Substitutions in a minibinder against Chloropicon Enhancer of rudimentary homolog

The target is Enhancer of rudimentary homolog from Chloropicon, or possibly one domain of it: MERKHTIVLLQPASNKATRTYMDFETVSSAMDGICKMFEKKLKELNPTVSTLSYEIEDLNRYIDSLPQLVALVQGQNNAYTPQDKEWIKKRIYVHLRNQAS

The starting design is an 83-residue minibinder: NNLYPFKSIKQMVNVMSALVLTLKQIKNNPDKQDIVDMIRDDFDLFEKEYKKLIAEGGYSEEDKELLKEIKELLKEAKEILSQ

The two are predicted to dock like this:
Amino acid sequence: MERKHTIVLLQPASNKATRTYMDFETVSSAMDGICKMFEKKLKELNPTVSTLSYEIEDLNRYIDSLPQLVALVQGQNNAYTPQDKEWIKKRIYVHLRNQAS
Amino acid sequence: NNLYPFKSIKQMVNVMSALVLTLKQIKNNPDKQDIVDMIRDDFDLFEKEYKKLIAEGGYSEEDKELLKEIKELLKEAKEILSQ
């Protein structure tokens, strides 16, 4: 797995003071981090459910609902490429498919 | 300590360094100005967090060097964004 330092810039609510910043050693771990964040939100909203299940469309709707979500992915020469929600959704699908195999 | 939104001063430096590099790459890209605006707002928040960190005091020499780097990154971002 190629190392690509990946920064996730997240604003989960309309208030800009809610912005959070996460960094990861790889794109795959950043995608996992986003999935884990969604799963934590589901557990908070459904505290009496012992087993959570969701469809990829649920995660995609969550991502679309965020005021902002951007990934900065480090490429060659240490430059970062900003990636939007649509790119993130596609990479999450790849990440989840690889975990299933 | 609780360094919301960061888990450490080192992480704050790493994120800010990446954002300054990103600004340099995209500041003149007409398709990326929404991201430039996002980063401008990020640096407003970082300045507020920096002021809180400075007010607390009691840092190791390593952390003092990181705080100096944060100050320089704030200055550099302001310069880029004013162009």

The site lies mostly on the target's strands. Ile7, Leu9, Val70 and Leu72 offer a hydrophobic surface, with Tyr21 and Asp23 along one edge and Ala79, Tyr80 and Pro82 along another. Lys16 and Arg19 add positive charge. The binder meets this face with its first two helices and an N-terminal loop.

All structures and outcomes here are computed rather than measured, with each change judged by its predicted interface. Every variant is compared with the template, the best design so far. Substituted residues always belong to the binder, and the partners they contact belong to the target.

1. This variant combines Tyr4→Thr, Gln11→Lys, Gln25→Trp and Leu45→Tyr. Binder Tyr4 grazes the target around Arg19, Gln11 hydrogen-bonds to Asp23, Gln25 touches Ala79 and bonds to the Tyr80 backbone, and Leu45 rests against Arg19. The prediction is a far worse binder. Lys11 forms a salt bridge with target Asp23, but Thr4 and Tyr45 find no lasting partner, and Trp25 keeps only the Ala79 contact. Losing the backbone hydrogen bond may contribute, as may the broken salt bridge between binder Asp41 and target Arg19.

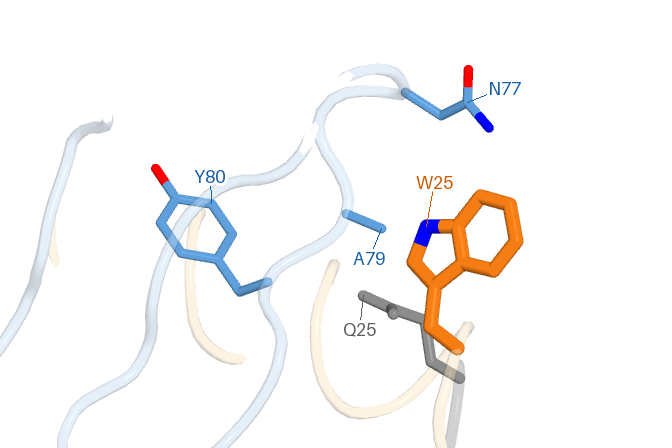
Gln25→Trp beside target Asn77, Ala79 and Tyr80, with the old side chain gray, the new one orange and target residues blue. Dashes in these pictures mark polar contacts in a single prediction; the description keeps to bonds found in a majority of the models.

2. Ile35→Phe, Asp41→Asn and Asp42→Glu all fall in the second helix. Ile35 contacts target Pro82, Asp41 pairs with Lys16 and Arg19, and Asp42 pairs with Arg19 and hydrogen-bonds to Tyr21. The model says the interface weakens greatly. Phe35 reaches more of the target and Glu42 preserves the polar bonds, but Asn41 disengages. Removing a negative charge beside a basic patch is a plausible cost.

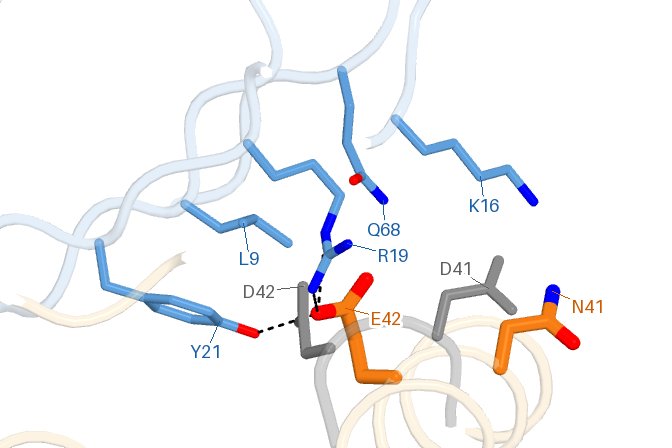
Asp42→Glu and Asp41→Asn with target Leu9, Lys16, Arg19, Tyr21 and Gln68.

3. The changes are Leu19→Ser, Thr22→Met and Phe46→Met. Binder Leu19 lies against target Leu9 and Leu72, Thr22 skims Leu72, Tyr80 and Pro82, and Phe46 meets Tyr21. The predicted outcome is a steep decline. The variant cannot be placed reliably on the target, so there are no new contacts to explain it. One possibility is that methionine is too long for the space at position 22.

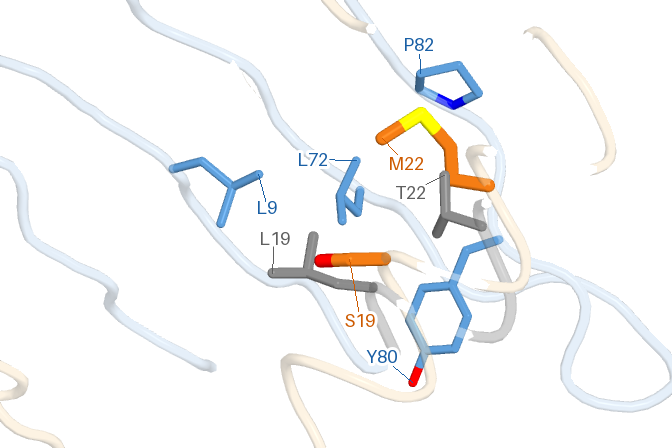
Thr22→Met and Leu19→Ser with target Leu9, Leu72, Tyr80 and Pro82.

4. Ala18→Ser, Leu19→Ile and Phe46→Trp alter residues that sit against target Ile7 and Tyr80, Leu9 and Leu72, and Tyr21, respectively. Under this variant, interaction is expected to be strongly disfavoured. Ser18 adds a hydrogen bond to target Tyr80, Ile19 loses Leu9, and Trp46 stays on Tyr21. Burying a hydroxyl beside hydrophobic residues may cost more than its bond returns, though serine is not tested alone.

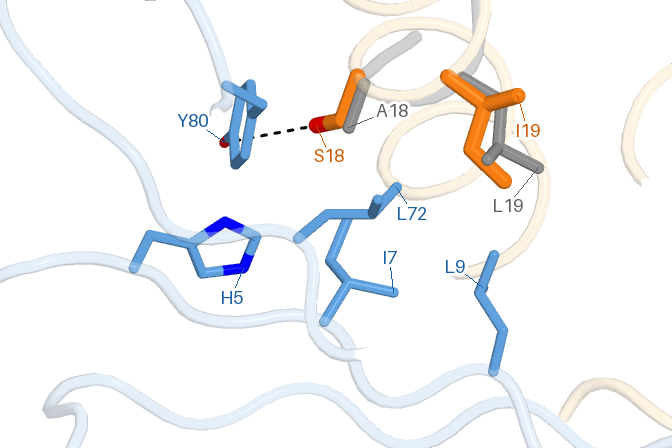
Ala18→Ser and Leu19→Ile with target His5, Ile7, Leu9, Leu72 and Tyr80.

5. Next come Leu21→Met, Thr22→Arg, Ile35→Val and Met38→Phe. Binder Leu21 and Thr22 lie at the fringe of target Tyr80, and Ile35 touches Pro82. Met38 spans target Leu9, Gln68 and Val70, and its backbone bonds to Arg19. The predicted call is much reduced binding. No dependable complex emerges, leaving the cause open, although arginine would put bulk and charge beside hydrophobic target Leu72.

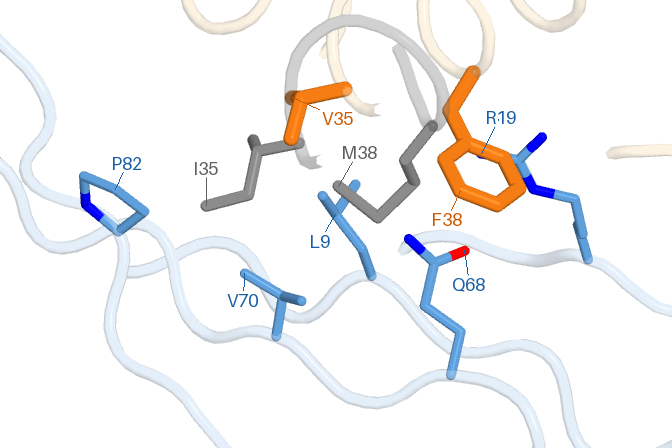
Met38→Phe and Ile35→Val with target Leu9, Arg19, Gln68, Val70 and Pro82.

6. Gln25→Phe, Met38→Ser and Asp41→Glu replace the binder's link to the target Tyr80 backbone, its cover over Leu9 and Val70, and its partner for Lys16 and Arg19. The result is a far worse predicted binder. Glu41 keeps the salt bridges. Phe25 moves to target Thr81 and cannot supply the hydrogen bond, while Ser38 bonds to Gln68 but gives up the hydrophobic contacts. The changes at 25 and 38 are therefore the likelier causes.

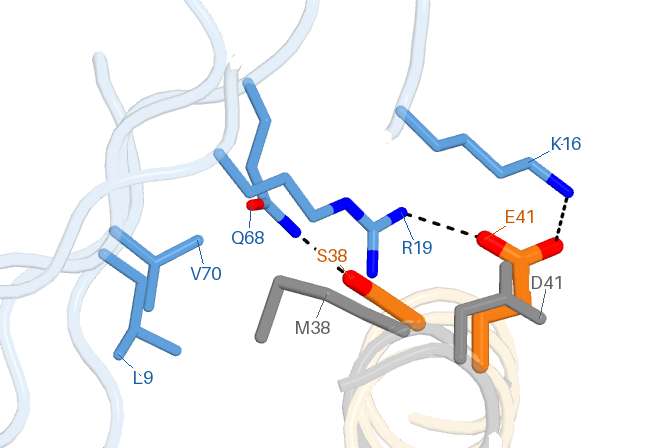
Met38→Ser and Asp41→Glu with target Leu9, Lys16, Arg19, Gln68 and Val70.

7. This variant carries Leu21→Met, Asp41→Asn and Phe46→Tyr. The original residues brush target Asn78 and Tyr80, pair with Lys16 and Arg19, and lean on Tyr21, respectively. According to the model, the interface becomes far weaker. The binder's position is too uncertain to read contacts from, but the loss of charge at 41 is again a suspect.

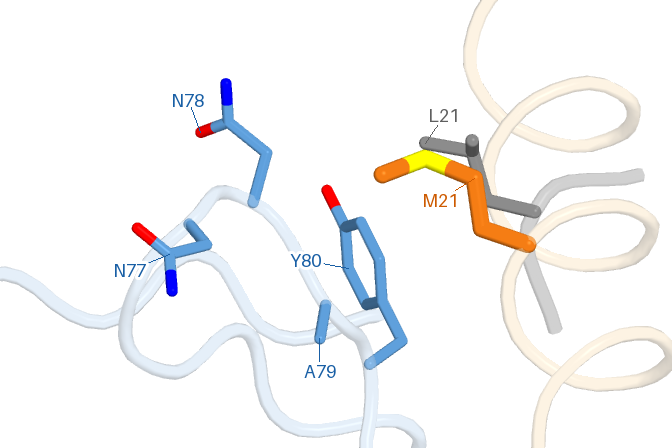
Leu21→Met with target Asn77, Asn78, Ala79 and Tyr80.

8. Asn14→Phe, Leu21→Met and Leu45→Phe act at the margins. Binder Asn14 only just reaches target Ile7 and Asp23, Leu21 grazes Asn78 and Tyr80, and Leu45 contacts Arg19. The computed outcome is a decline. Phe14 now lies against target Ile7 and Asp23, and Met21 against Tyr80, while Phe45 loses hold. These contacts do not clearly explain the result, though a ring beside Asp23 could hinder that charge's hydration.

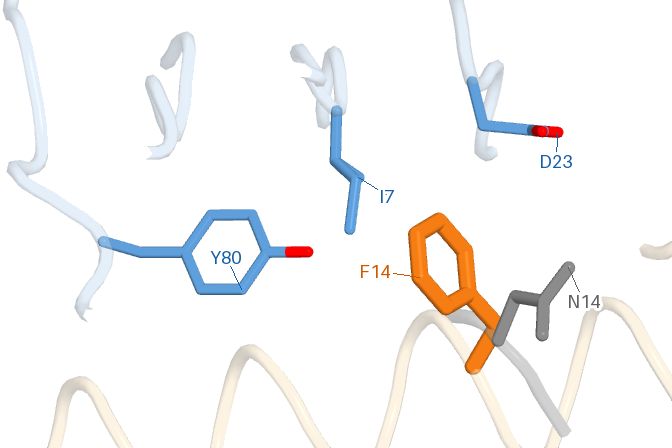
Asn14→Phe with target Ile7, Asp23 and Tyr80.

9. Gln11→Tyr, Asp41→Gln and Phe46→Lys change the binder residues facing target Asp23, the Lys16 and Arg19 pair, and Tyr21. Interaction is predicted to be heavily disfavoured, and no trustworthy arrangement is found. Removing an acid and adding a lysine makes the second helix more positive, which may suit the target's basic patch poorly.

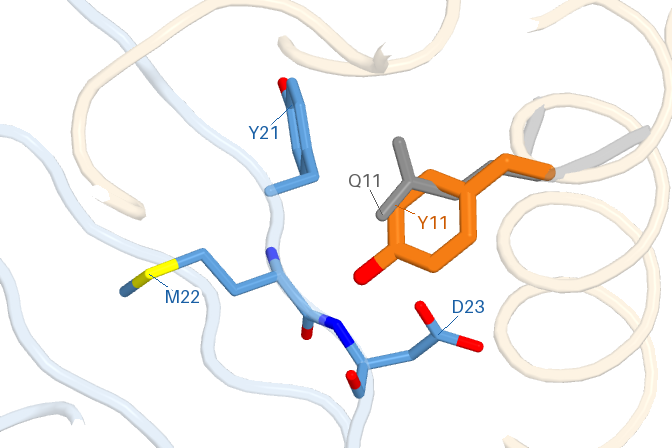
Gln11→Tyr, with the variant laid onto the template's pose, beside target Tyr21, Met22 and Asp23.

10. Here the substitutions are Pro5→Ile, Gln25→Lys, Ile35→Glu and Asp41→Asn. Pro5 touches target Tyr21, Gln25 bonds to the Tyr80 backbone, Ile35 meets Pro82, and Asp41 pairs with Lys16 and Arg19. The prediction is sharply reduced binding, with no settled placement. Charges arrive opposite uncharged surface while one leaves the basic patch, and either could be responsible.

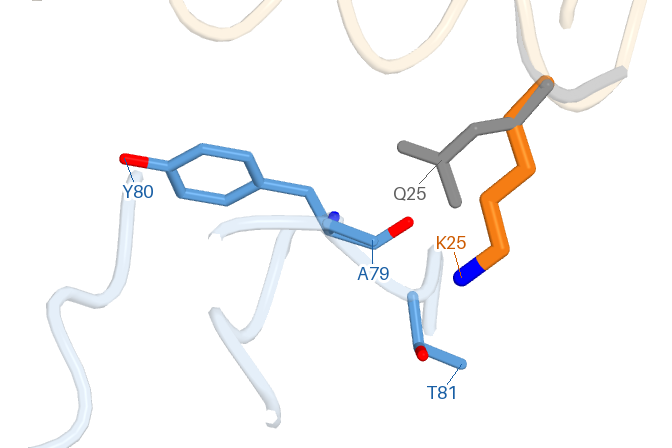
Gln25→Lys, with the variant laid onto the template's pose, beside target Ala79, Tyr80 and Thr81.

11. This variant joins Gln11→Asn, Asn14→Pro, Met38→Phe and Phe46→Val. Binder Gln11 and Asn14 face target Asp23, Met38 covers Leu9, Gln68 and Val70, and Phe46 meets Tyr21. Predicted binding is about unchanged, so the starting design remains the template. The binder shifts, and Phe38 settles among target Leu9, Leu10, Gln11, Arg19 and Gln68. Asn11 loses its hydrogen bond, Pro14 and Val46 make only glancing contact, and binder Asp41 leaves target Lys16. The ring's broader fit may offset these losses, which would suggest that Phe38 alone does not account for variant 5.

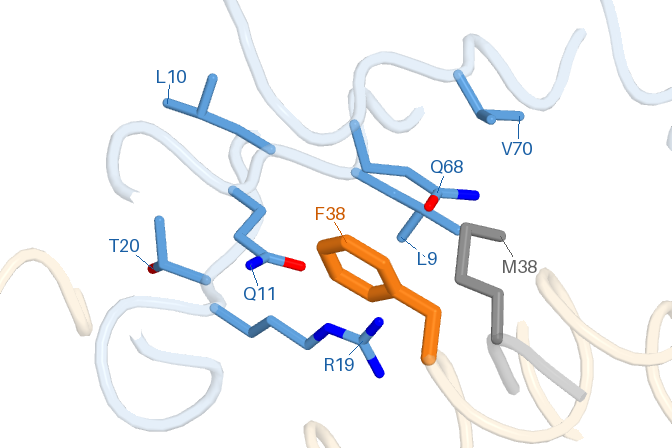
Met38→Phe with target Leu9, Leu10, Gln11, Arg19, Thr20, Gln68 and Val70.

12. Pro5→Thr, Ala18→Ser and Asp41→Glu affect contacts with target Tyr21, with Ile7 and Tyr80, and with Lys16 and Arg19, respectively. The model has the interface weakening greatly. Thr5 lets go of the target, Ser18 again bonds to Tyr80, and Glu41 retains its salt bridges. The lost loop contact or the buried hydroxyl could be the cause. Glutamate may also fit less well than aspartate despite its matching charge.

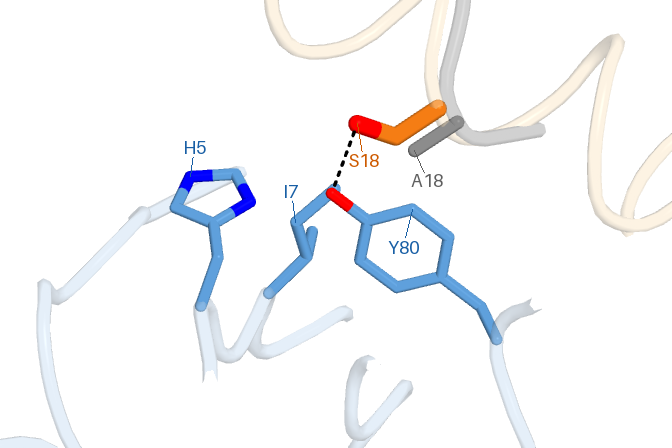
Ala18→Ser with target His5, Ile7 and Tyr80.

13. The changes are Pro5→Phe, Leu19→Gln and Leu74→Ile. Binder Pro5 touches target Tyr21, Leu19 contacts Leu9 and Leu72, and Leu74, in the third helix, has no regular partner. The predicted outcome is an improvement, and this variant becomes the template with all three substitutions. Phe5 spreads across target Ala17, Arg19 and Tyr21, Gln19 makes only light contact, and Ile74 stays off the interface. Binder Leu21 also gains target Asn78, and Thr22 closes on Leu72 and Pro82. The ring's wider reach and the closer seating of the first helix are plausible reasons, though neither is isolated. Leucine at 19 appears dispensable in this setting.

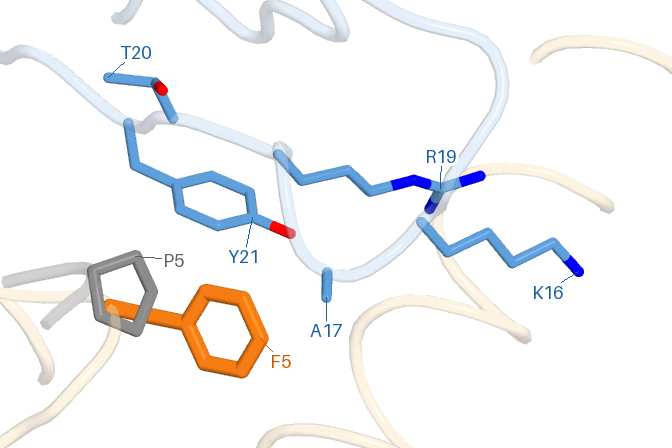
Pro5→Phe with target Lys16, Ala17, Arg19, Thr20 and Tyr21.

14. Leu21→Ile, Thr22→Ala, Met38→Phe and Asp42→Leu are made on the new template. Binder Leu21 contacts target Asn78 and Tyr80, Thr22 meets Leu72 and Pro82, Met38 covers Leu9, Gln68 and Val70, and Asp42 bonds to Arg19 and Tyr21. Interaction is predicted to be favoured, and all four substitutions pass into the template. The binder shifts. Ile21 adds target Ala79, Ala22 keeps Leu72, and Phe38 takes the same site as in variant 11. Leu42 trades the polar bonds for contact with target Thr20, while binder Gln11 and the Phe5 backbone now hydrogen-bond to Tyr21. A small residue at 22 and a ring at 38 may together allow a fit that outweighs the lost salt bridge.

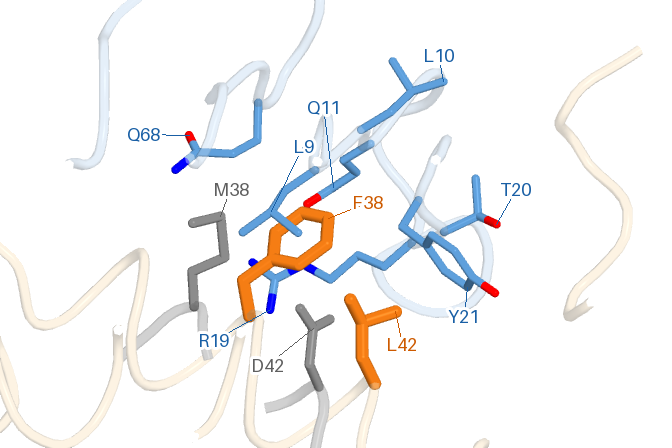
Met38→Phe and Asp42→Leu with target Leu9, Leu10, Gln11, Arg19, Thr20, Tyr21 and Gln68.

15. This variant makes Gln25→Asn, Ile35→Phe, Phe38→Leu and Leu42→Gln. Gln25 bonds to the target Tyr80 backbone, Ile35 contacts Val70 and Pro82, Phe38 fills the site by Leu9 and Arg19, and Leu42 touches Thr20. The predicted call is greatly reduced binding, and the complex cannot be modelled with confidence. Asparagine may be too short for the hydrogen bond and leucine too small to replace the ring, but no contacts are available to check this.

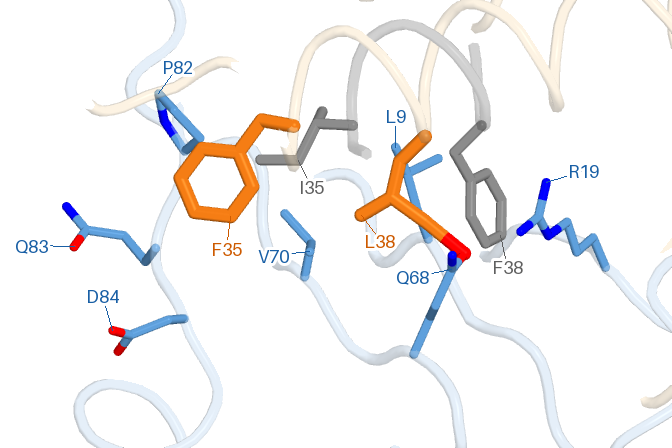
Phe38→Leu and Ile35→Phe with target Leu9, Arg19, Gln68, Val70, Pro82, Gln83 and Asp84.

16. Ile21→Val, Leu42→Ile and Phe46→Tyr are conservative swaps of residues facing target Asn78 through Tyr80, Thr20, and Tyr21, respectively. The prediction is a worse binder. Val21 retains only Tyr80, Ile42 adds Arg19, and Tyr46 stays on Tyr21. Binder Gln11 loses its hydrogen bond to target Tyr21. That loss and valine's shorter reach may explain the drop.

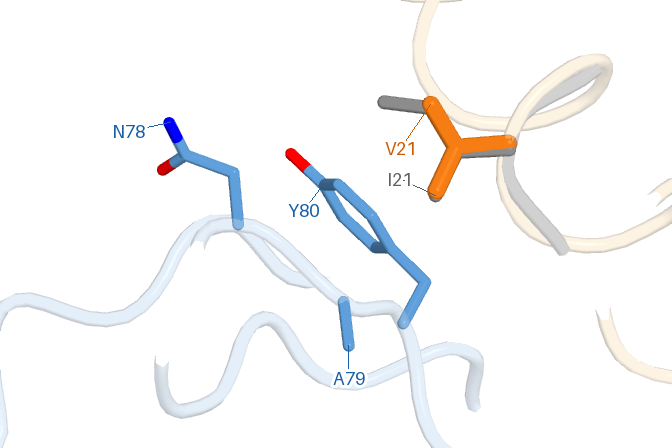
Ile21→Val with target Asn78, Ala79 and Tyr80.

The best design overall is variant 14, with a confidently modelled interface and a far better predicted outcome than the start. It carries Pro5→Phe, Leu19→Gln, Leu21→Ile, Thr22→Ala, Met38→Phe, Asp42→Leu and Leu74→Ile.

Its sequence is: NNLYFFKSIKQMVNVMSAQVIALKQIKNNPDKQDIVDFIRDLFDLFEKEYKKLIAEGGYSEEDKELLKEIKELIKEAKEILSQ

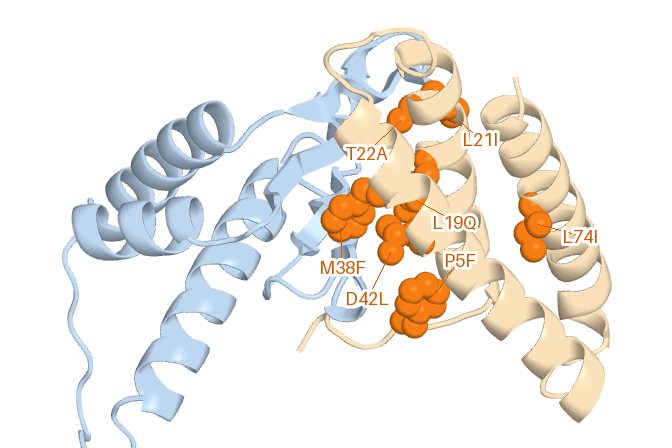
The whole final complex, with the target pale blue, the binder pale orange and side chains that differ from the start as orange spheres.

For this target, the predictions favor hydrophobic side chains of well-matched size, bordered by polar bonds. Because substitutions come in groups, each preference is an inference. The favored binder has phenylalanine at 5 and 46 against target Tyr21, and at 38 between Leu9, Arg19 and Gln68. Its first helix presents Val15 to target Ile7, small Ala18 and Ala22 to Tyr80 and Leu72, and Ile21 to Asn78 through Tyr80. Its second helix places Ile35 on target Val70 and Pro82, and Leu42 on Thr20.

Among the polar contacts, the predictions favor binder Gln11 bonding to target Tyr21 and Asp23, Gln25 to the Tyr80 backbone, Asp34 to Gln68, and Asp41 pairing with Arg19. Every variant that replaces Gln25, Ile35 or Asp41 is predicted to fare far worse, so these are best kept. The predictions also argue against serine at 18, long side chains at 22, and serine or leucine at 38. An added hydrogen bond or salt bridge does not by itself signal a better design.